# Mutating a nanobody against Barstar

The target was Barstar (barnase inhibitor) from Sharpea: MMNTYYLDLTSCKEKQDLYKLFEALPAEVHPDNLDALYDMLTSITQETKLIINNYEGYQACYPEYFNVFIELCKDAQNNNNLLDIHFLQ

The starting nanobody, numbered sequentially along the chain: QVQLVESGGGLVQAEGSLRLSCLVSGDVDGLYFVGWYRQAPGKQREFVARITSRGNTNYADSVRGRFTISKDNSKKTLYLQMGSLQPEDTAVYYCRLLSDGIYWGQGTQVTVSS

Here is the predicted structure of the unmutated complex.
């Protein structure tokens, strides 16, 4: 059974708002940094698809941090085969 | 300005050992999400090992059990202890830091002869 979550960056105006996206996920840990987010993503035990959309505004404001976020997502997928993360406009 | 400098590479015989170091300099707040990658001639750069600020480690399947990543935050240094080296481990080894940006070192050559 696959769970799909739509994570909408439209409401993310500050750099750290990125972590608010993950409040929608059923997790015990509330990430507020890269290590916590990685731990949460790699601890997911159900097939999970994350669709990250409307990111152009955030990307324009925080291009380097958005690149870090993309790399973190790639790393998490490489270490959790139940996790599938897509970036859509 | 953040800089990463790898050292400790060289020529070693199969089954030998090497210890790589990566010195992080500049204004970085801790060693968040640091890791080692490698690139053999004609191949894409591949993940080797990573360590988080909390000490959690991950390894590529090809090196698990033979390589050990560690860090010393007081010295701002990342280490890769490589044991039971094989010719297939021959590559340029790079350290990478994820922080407020993505930072790469210039690389250190590791050559394992049969």
């Amino acid at each position: 059974m696959m769970n799909t979550y739509y994570l909408d960056l439209t409401s993310c105006k500050e750099k750290q708002d990125l972590y608010k996206l993950f409040e929608a996920l059923p997790a015990e840990v509330h990430p507020d940094n890269l290590d916590a987010l990685y731990d949460m993503l790699t601890s997911i035990t159900q097939e999970t698809k994350l669709i990250i959309n409307n990111y152009e505004g955030y990307q324009a404001c925080y291009p380097e941090y958005f690149n870090v976020f993309i790399e973190l997502c790639k790393d998490a997928q490489n270490n959790n085969n139940l996790l599938d993360i897509h970036f859509l406009q | 300005q953040v800089q990463l400098v790898e050292s400790g590479g060289g020529l070693v015989q199969a089954e030998g050992s090497l210890r790589l170091s990566c010195l992080v300099s500049g204004d970085v707040d801790g060693l968040y999400f640091v890791g080692w990658y490698r690139q053999a001639p004609g191949k894409q750069r591949e993940f080797v090992a990573r360590i988080t600020s909390r000490g959690n480690t991950n390894y590529a399947d090809s090196v698990r059990g033979r390589f050990t990543i560690s860090k010393d935050n007081s010295k701002k240094t990342l280490y890769l202890q490589m044991g039971s080296l094989q010719p297939e481990d021959t590559a340029v080894y790079y350290c990478r830091l994820l922080s407020d940006g993505i930072y790469w070192g210039q690389g250190t050559q590791v050559t394992v002869s049969s």

All structures and outcomes here came from computation, and none was measured.

## F33→Y/T52→L/I102→S

The interaction made by this mutant was predicted to be far weaker than that of the parent sequence, which was kept. F33 had rested on the target's Y38 and D75, T52 had grazed its D35 and Y38, and I102 had packed against its N67, V68 and E71. Serine plausibly left that last patch uncovered, but no reliable pose emerged to check this.

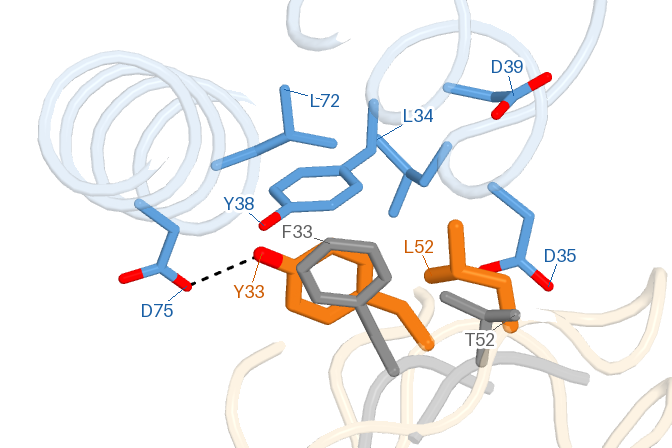
F33→Y/T52→L near target D35, Y38 and D75, with old side chains gray, new ones orange and target residues blue. The close-ups each come from a single predicted structure, whose polar contacts are dashed; a bond that most other predictions lack is treated as absent in the text.

## F33→N/I102→L

The binder with F33→N/I102→L badly underperformed the parent sequence in the prediction and was discarded. Asparagine offered a small polar group where a ring had covered the target's Y38, while leucine kept position 102 hydrophobic but changed its branching. Without a trustworthy pose, either could have been responsible.

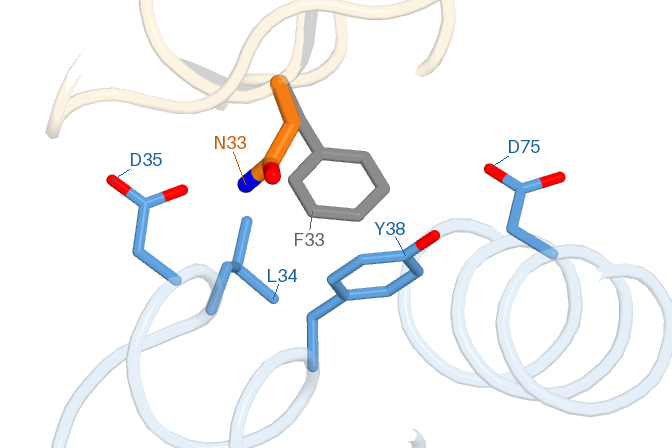
F33→N laid onto the earlier design's pose, near target Y38 and D75.

## N56→R/N58→D

With these mutations in CDR2, predicted binding went up, and the mutant became the parent sequence. N56 had hydrogen bonded to the target's D39, whereas arginine formed a salt bridge there and also hydrogen bonded to target T42. D58 kept the hydrogen bond to target Y38 and added one to target N79. A positive charge beside an aspartate made chemical sense, though both mutations may have contributed.

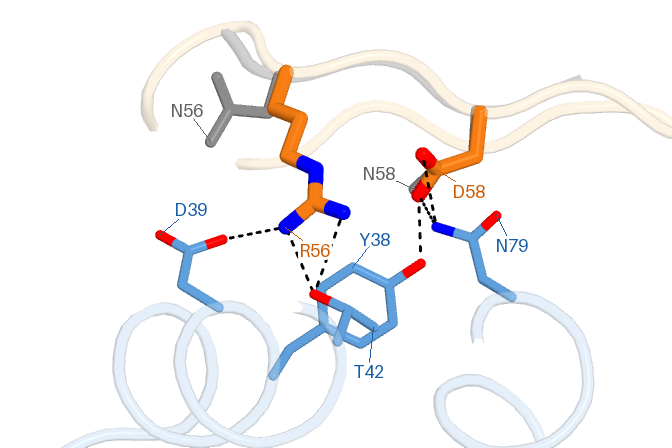
N56→R/N58→D with target Y38, D39, T42 and N79.

## R50→P/R96→S

Due to R50→P/R96→S, the modelled interaction was severely undermined, so the parent sequence stayed. R50 had made a salt bridge to the target's D75 while packing on and hydrogen bonding to its Y38, and R96 had paired with its E71 and D75. No dependable pose was found. Those acids probably missed their counter-charges, and proline may also have distorted the strand.

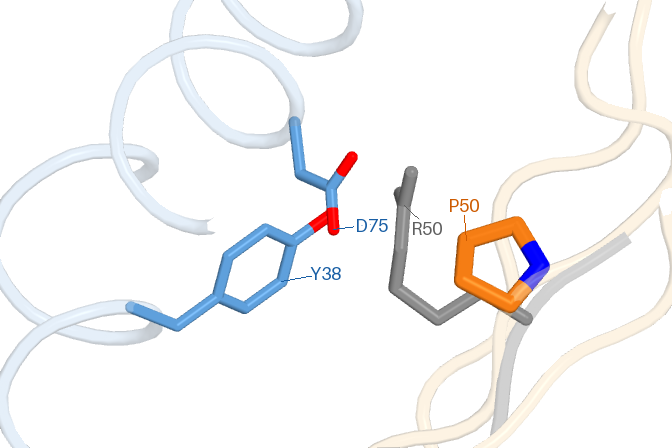
R50→P laid onto the earlier design's pose, beside target Y38 and D75.

## V28→I/S99→G

Predicted affinity increased following V28→I/S99→G, and both were carried forward. Position 28 in CDR1 had no steady target contact either way, and position 99 in CDR3 only brushed the target's L34, Y65 and V68. The binder's L98 newly packed against target L72, hinting at a loop adjustment, but the mutated residues' own contacts did not explain the gain.

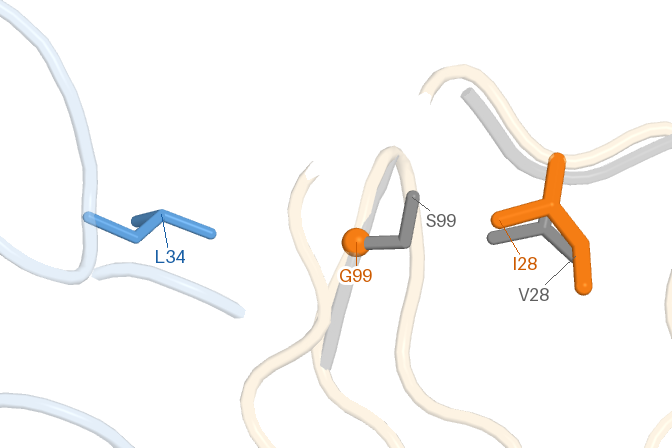
V28→I/S99→G with target L34.

## L31→S/F33→L/V34→I

This mutant's interaction gained predicted strength, making it the new parent sequence. L31 had simply leaned on the target's N33. Serine hydrogen bonded to that residue and to the backbone of target L34 and D35, as a small hydroxyl can at the start of a helix. L33 kept the packing on target Y38 and traded target D75 for L72, a more natural hydrophobic partner. The binder's I34 made no steady contact, and its L98 let go of target L72. The credit could not be divided among the mutations.

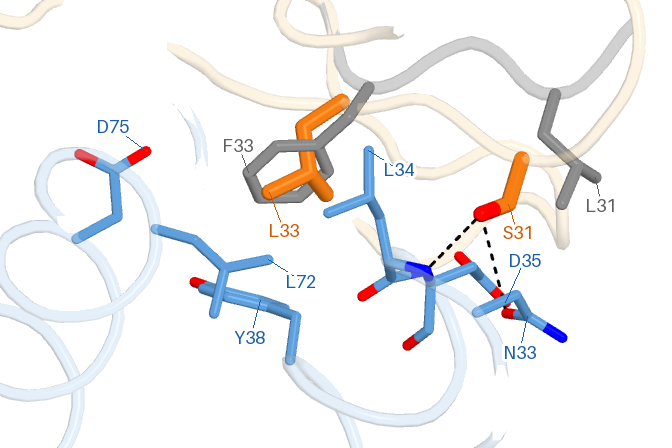
L31→S/F33→L with target N33, L34, D35, Y38 and L72.

## R56→L/G99→D

The binder with R56→L/G99→D was computed to underperform the parent sequence and was dropped. Leucine hardly reached the target's D39, giving up the salt bridge and the hydrogen bond to target T42. D99 stayed peripheral, though it added negative charge near an acidic surface. The binder's S31 also lost its bonds to the target backbone.

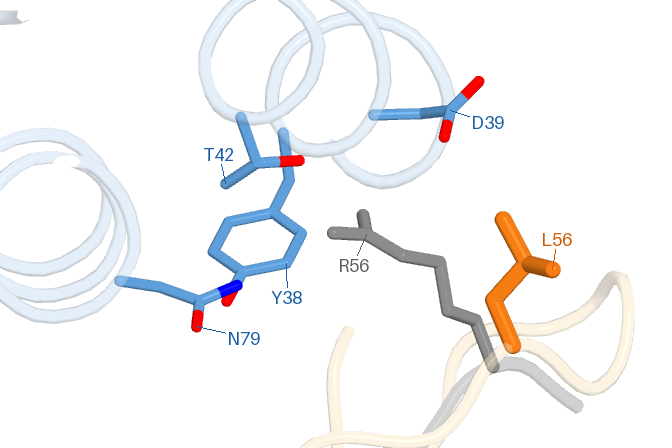
R56→L near target D39 and T42.

## S31→G/L33→Y/D100→N

Predicted binding went down with these mutations, and they were not kept. Glycine gave up serine's hydrogen bonds to the target's N33, L34 and D35. Y33 gained a hydrogen bond to target D75 but no longer packed on target Y38, while position 100 remained at the fringe. The new bond apparently did not repay the losses.

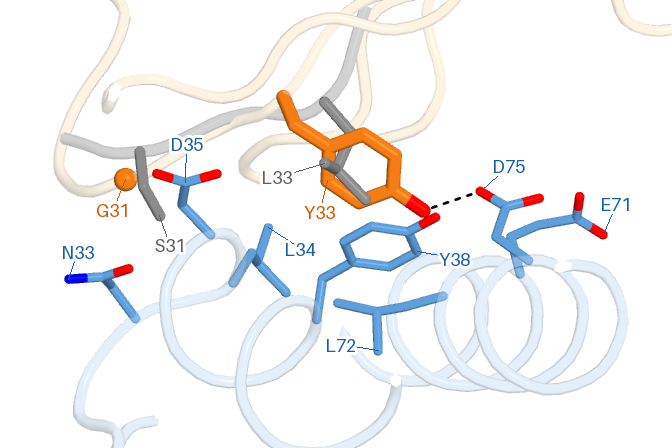
S31→G/L33→Y with target N33, D35, Y38 and D75.

## D58→L/G99→T

Due to D58→L/G99→T, the predicted interaction weakened, leaving the parent sequence in place. Leucine could lie against the target's Y38 but could not replace aspartate's hydrogen bonds to target Y38 and N79. T99 made the same glancing contacts as glycine, so position 58 seemed the likelier cause.

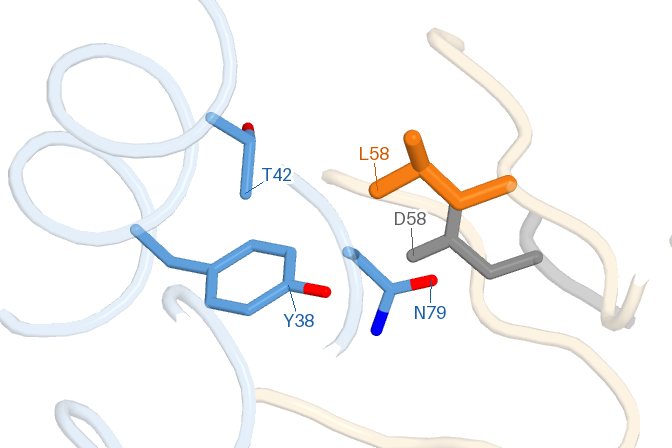
D58→L with target Y38 and N79.

## R50→E/R56→W

Computed affinity decreased sharply following R50→E/R56→W, and the mutant was rejected. Glutamate put a negative charge where arginine had paired with the target's D75, and tryptophan could not replace the salt bridge to its D39. Charge mismatch was a reasonable explanation, although no convincing pose was obtained.

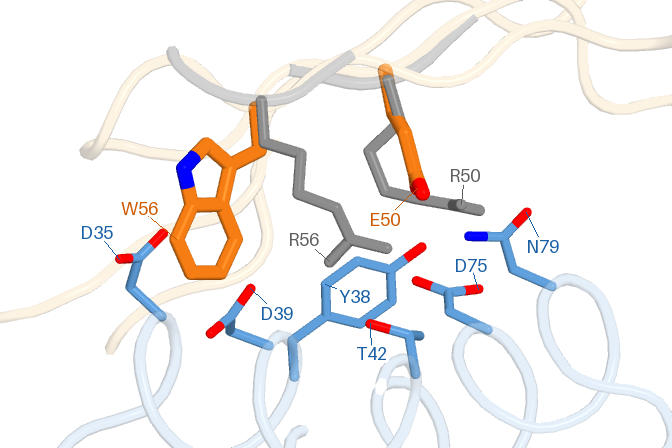
R50→E/R56→W laid onto the earlier design's pose, near target Y38, D39 and D75.

## G30→S/G99→S

This mutant's interaction was predicted to be stronger, and it took over as the parent sequence. Position 30 had no steady target contact before or after, and position 99, now back to its original serine, still only skimmed the target's L34, Y65 and V68. The binder's S53 even lost a backbone hydrogen bond to target D35, so the contacts left this gain unexplained.

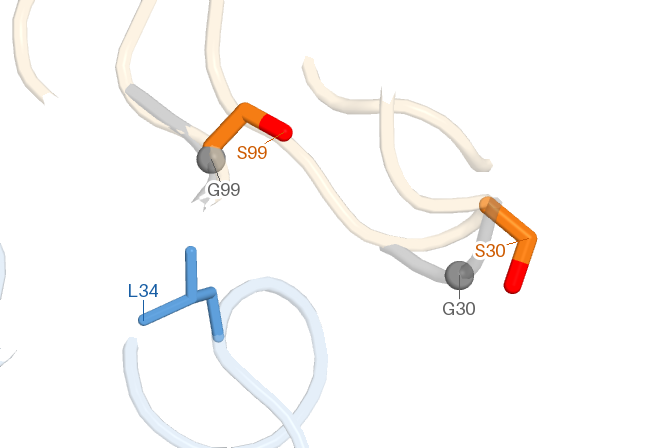
G30→S/G99→S with target L34.

## S53→T/I102→Y

The binder with S53→T/I102→Y fell far short of the parent sequence in predicted binding and was set aside. S53 had hydrogen bonded to the target's D35, and I102 had fitted against its N67, V68 and E71. Threonine kept a hydroxyl, so tyrosine was the more drastic change, but no credible pose was available to locate the problem.

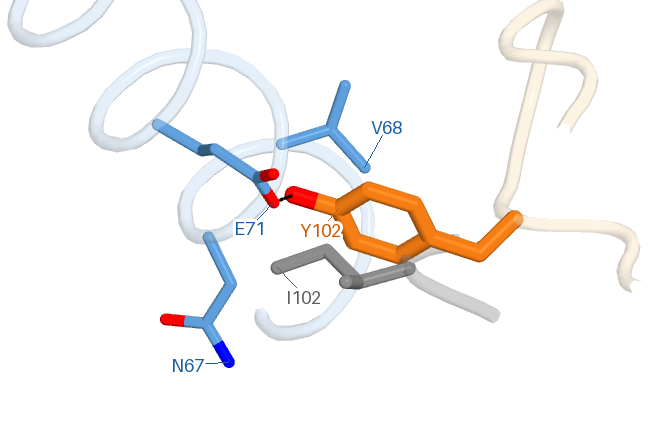
I102→Y near target N67, V68 and E71.

## L98→A/S99→H

With these CDR3 mutations, predicted binding went down steeply, and neither was retained. Alanine lost leucine's packing on the target's E71, and histidine made only faint contacts. The pose shifted: the binder's Y37 found a hydrogen bond to target E71, but its S31 lost those to target N33 and L34. L98 may have helped seat the whole nanobody.

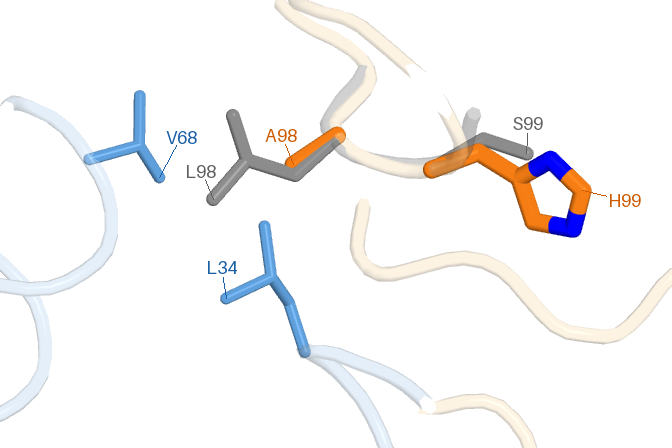
L98→A/S99→H near target L34 and V68, with the old binder laid onto the new pose.

## S31→F/R50→V

Due to S31→F/R50→V, the modelled interaction was undermined, and the parent sequence stood. Phenylalanine packed on the target's N33 and D35 without serine's hydrogen bonds. Valine lost the salt bridge to target D75 and scarcely reached target Y38. New contacts, from binder F47 to target N79 and binder R56 to the target's D39 backbone, seemed insufficient compensation.

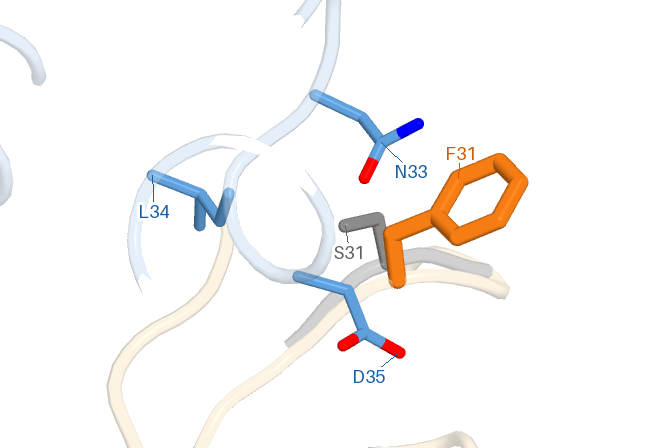
S31→F with target N33, L34 and D35.

## T52→N/D100→T

Predicted affinity decreased greatly following T52→N/D100→T, so both were discarded. In the parent sequence, T52 hydrogen bonded to the target's D35 and packed on its Y38. Asparagine merely rested against D35, and the binder's R54 lost its backbone bond to that same aspartate. Position 100 stayed marginal, pointing to a disturbed CDR2 fit as the likelier cause.

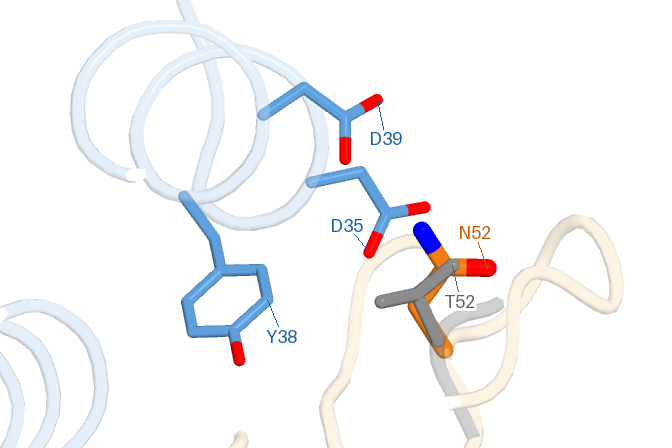
T52→N with target D35, Y38 and D39.

## R54→F/G101→S

This mutant's interaction kept about the same predicted strength, and the parent sequence was not replaced. Phenylalanine lost the salt bridges to the target's D35 and D39 but preserved the backbone hydrogen bond and packing with D35. Meanwhile, binder S101 packed on target E64, and binder S53 regained its backbone bond to target D35. Either the charge at 54 mattered little or these gains offset its loss.

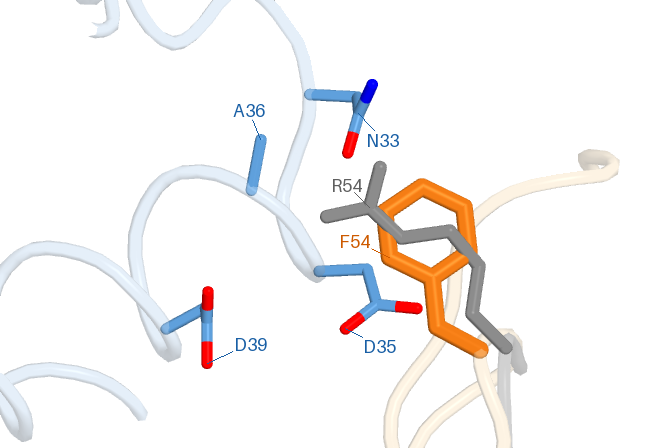
R54→F with target D35, A36 and D39.

## S53→E/R56→Y

The binder with S53→E/R56→Y was predicted to underperform the parent sequence by a wide margin and was dropped. Glutamate bonded to the target's D35 only through its backbone and brought a like charge beside it. Tyrosine packed on target D39 without the salt bridge or the bond to target T42. Binder S31 and R54 also lost hydrogen bonding involving the backbone, suggesting wider disruption.

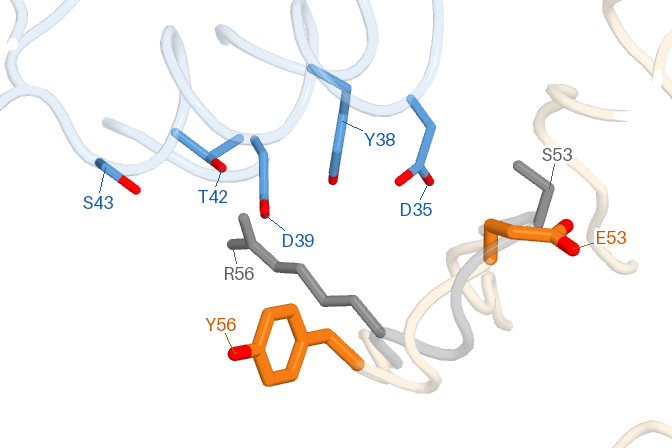
S53→E/R56→Y with target D35, D39 and T42.

## S31→G/R54→G/L98→I

With these mutations, computed binding went down drastically, and the parent sequence remained. The glycines removed side chains that had gripped the target around N33, D35 and D39, while isoleucine reshaped the residue lying on target E71. No pose could be trusted, so the individual costs were unknown.

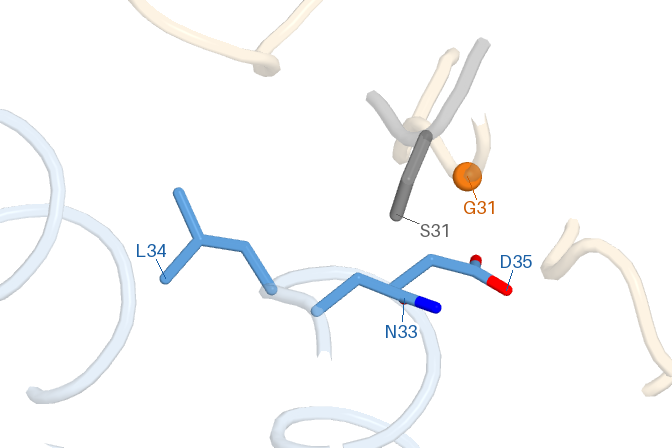
S31→G near target N33, L34 and D35.

## R56→T/I102→F

Due to R56→T/I102→F, the predicted interaction was greatly weakened, and the mutant was not adopted. Threonine made only slight contact with the target's D39, losing the salt bridge and the bond to target T42. Phenylalanine still covered target N67 and V68 but not E71. The binder's S31 also lost its bonds to the target backbone, and minor gains elsewhere apparently fell short.

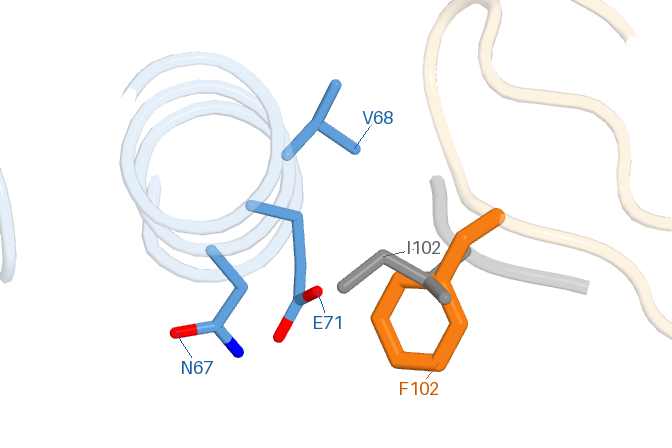
I102→F with target N67, V68 and E71.

## The resulting design and the target's preferences

The best design came from the G30→S/G99→S mutant and carried V28→I/G30→S/L31→S/F33→L/V34→I/N56→R/N58→D relative to the start. It was predicted to bind far better than the starting nanobody, with a confidently modelled interface.

Its sequence was: QVQLVESGGGLVQAEGSLRLSCLVSGDIDSSYLIGWYRQAPGKQREFVARITSRGRTDYADSVRGRFTISKDNSKKTLYLQMGSLQPEDTAVYYCRLLSDGIYWGQGTQVTVSS

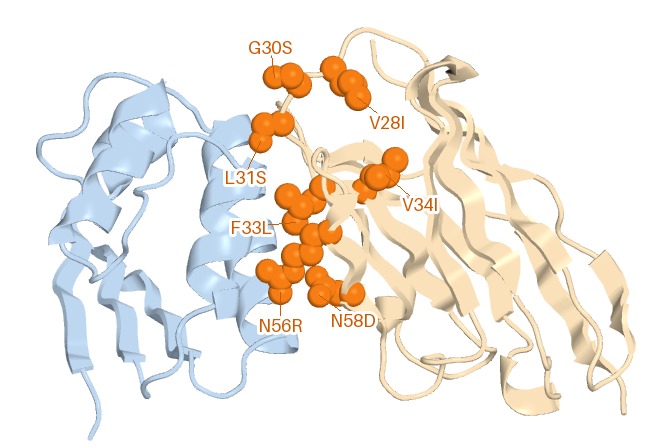
The whole final complex, with the target pale blue, the binder pale orange and side chains differing from the start as orange spheres.

The predictions favored positive charge facing Barstar's acidic helices: binder R50 at target D75, R96 at target E71 and D75, and R56 at target D39. The binder's R54 was more negotiable, since phenylalanine was tolerated alongside G101→S. Small hydroxyl side chains at binder positions 31, 52 and 53 suited the area around target D35, and aspartate at 58 suited target Y38 and N79.

Medium aliphatic side chains were favored for packing: binder L33 on target L34 and Y38, L98 on target E71, and I102 on target N67, V68 and E71. Every mutant that changed I102 fared far worse, though always with other mutations present, a caveat that applied to every position.

The predictions argued against removing the arginines at 50, 56 and 96, placing acids at 50 or 53, losing the hydroxyl at 31 or 52, and putting aromatic rings at 102.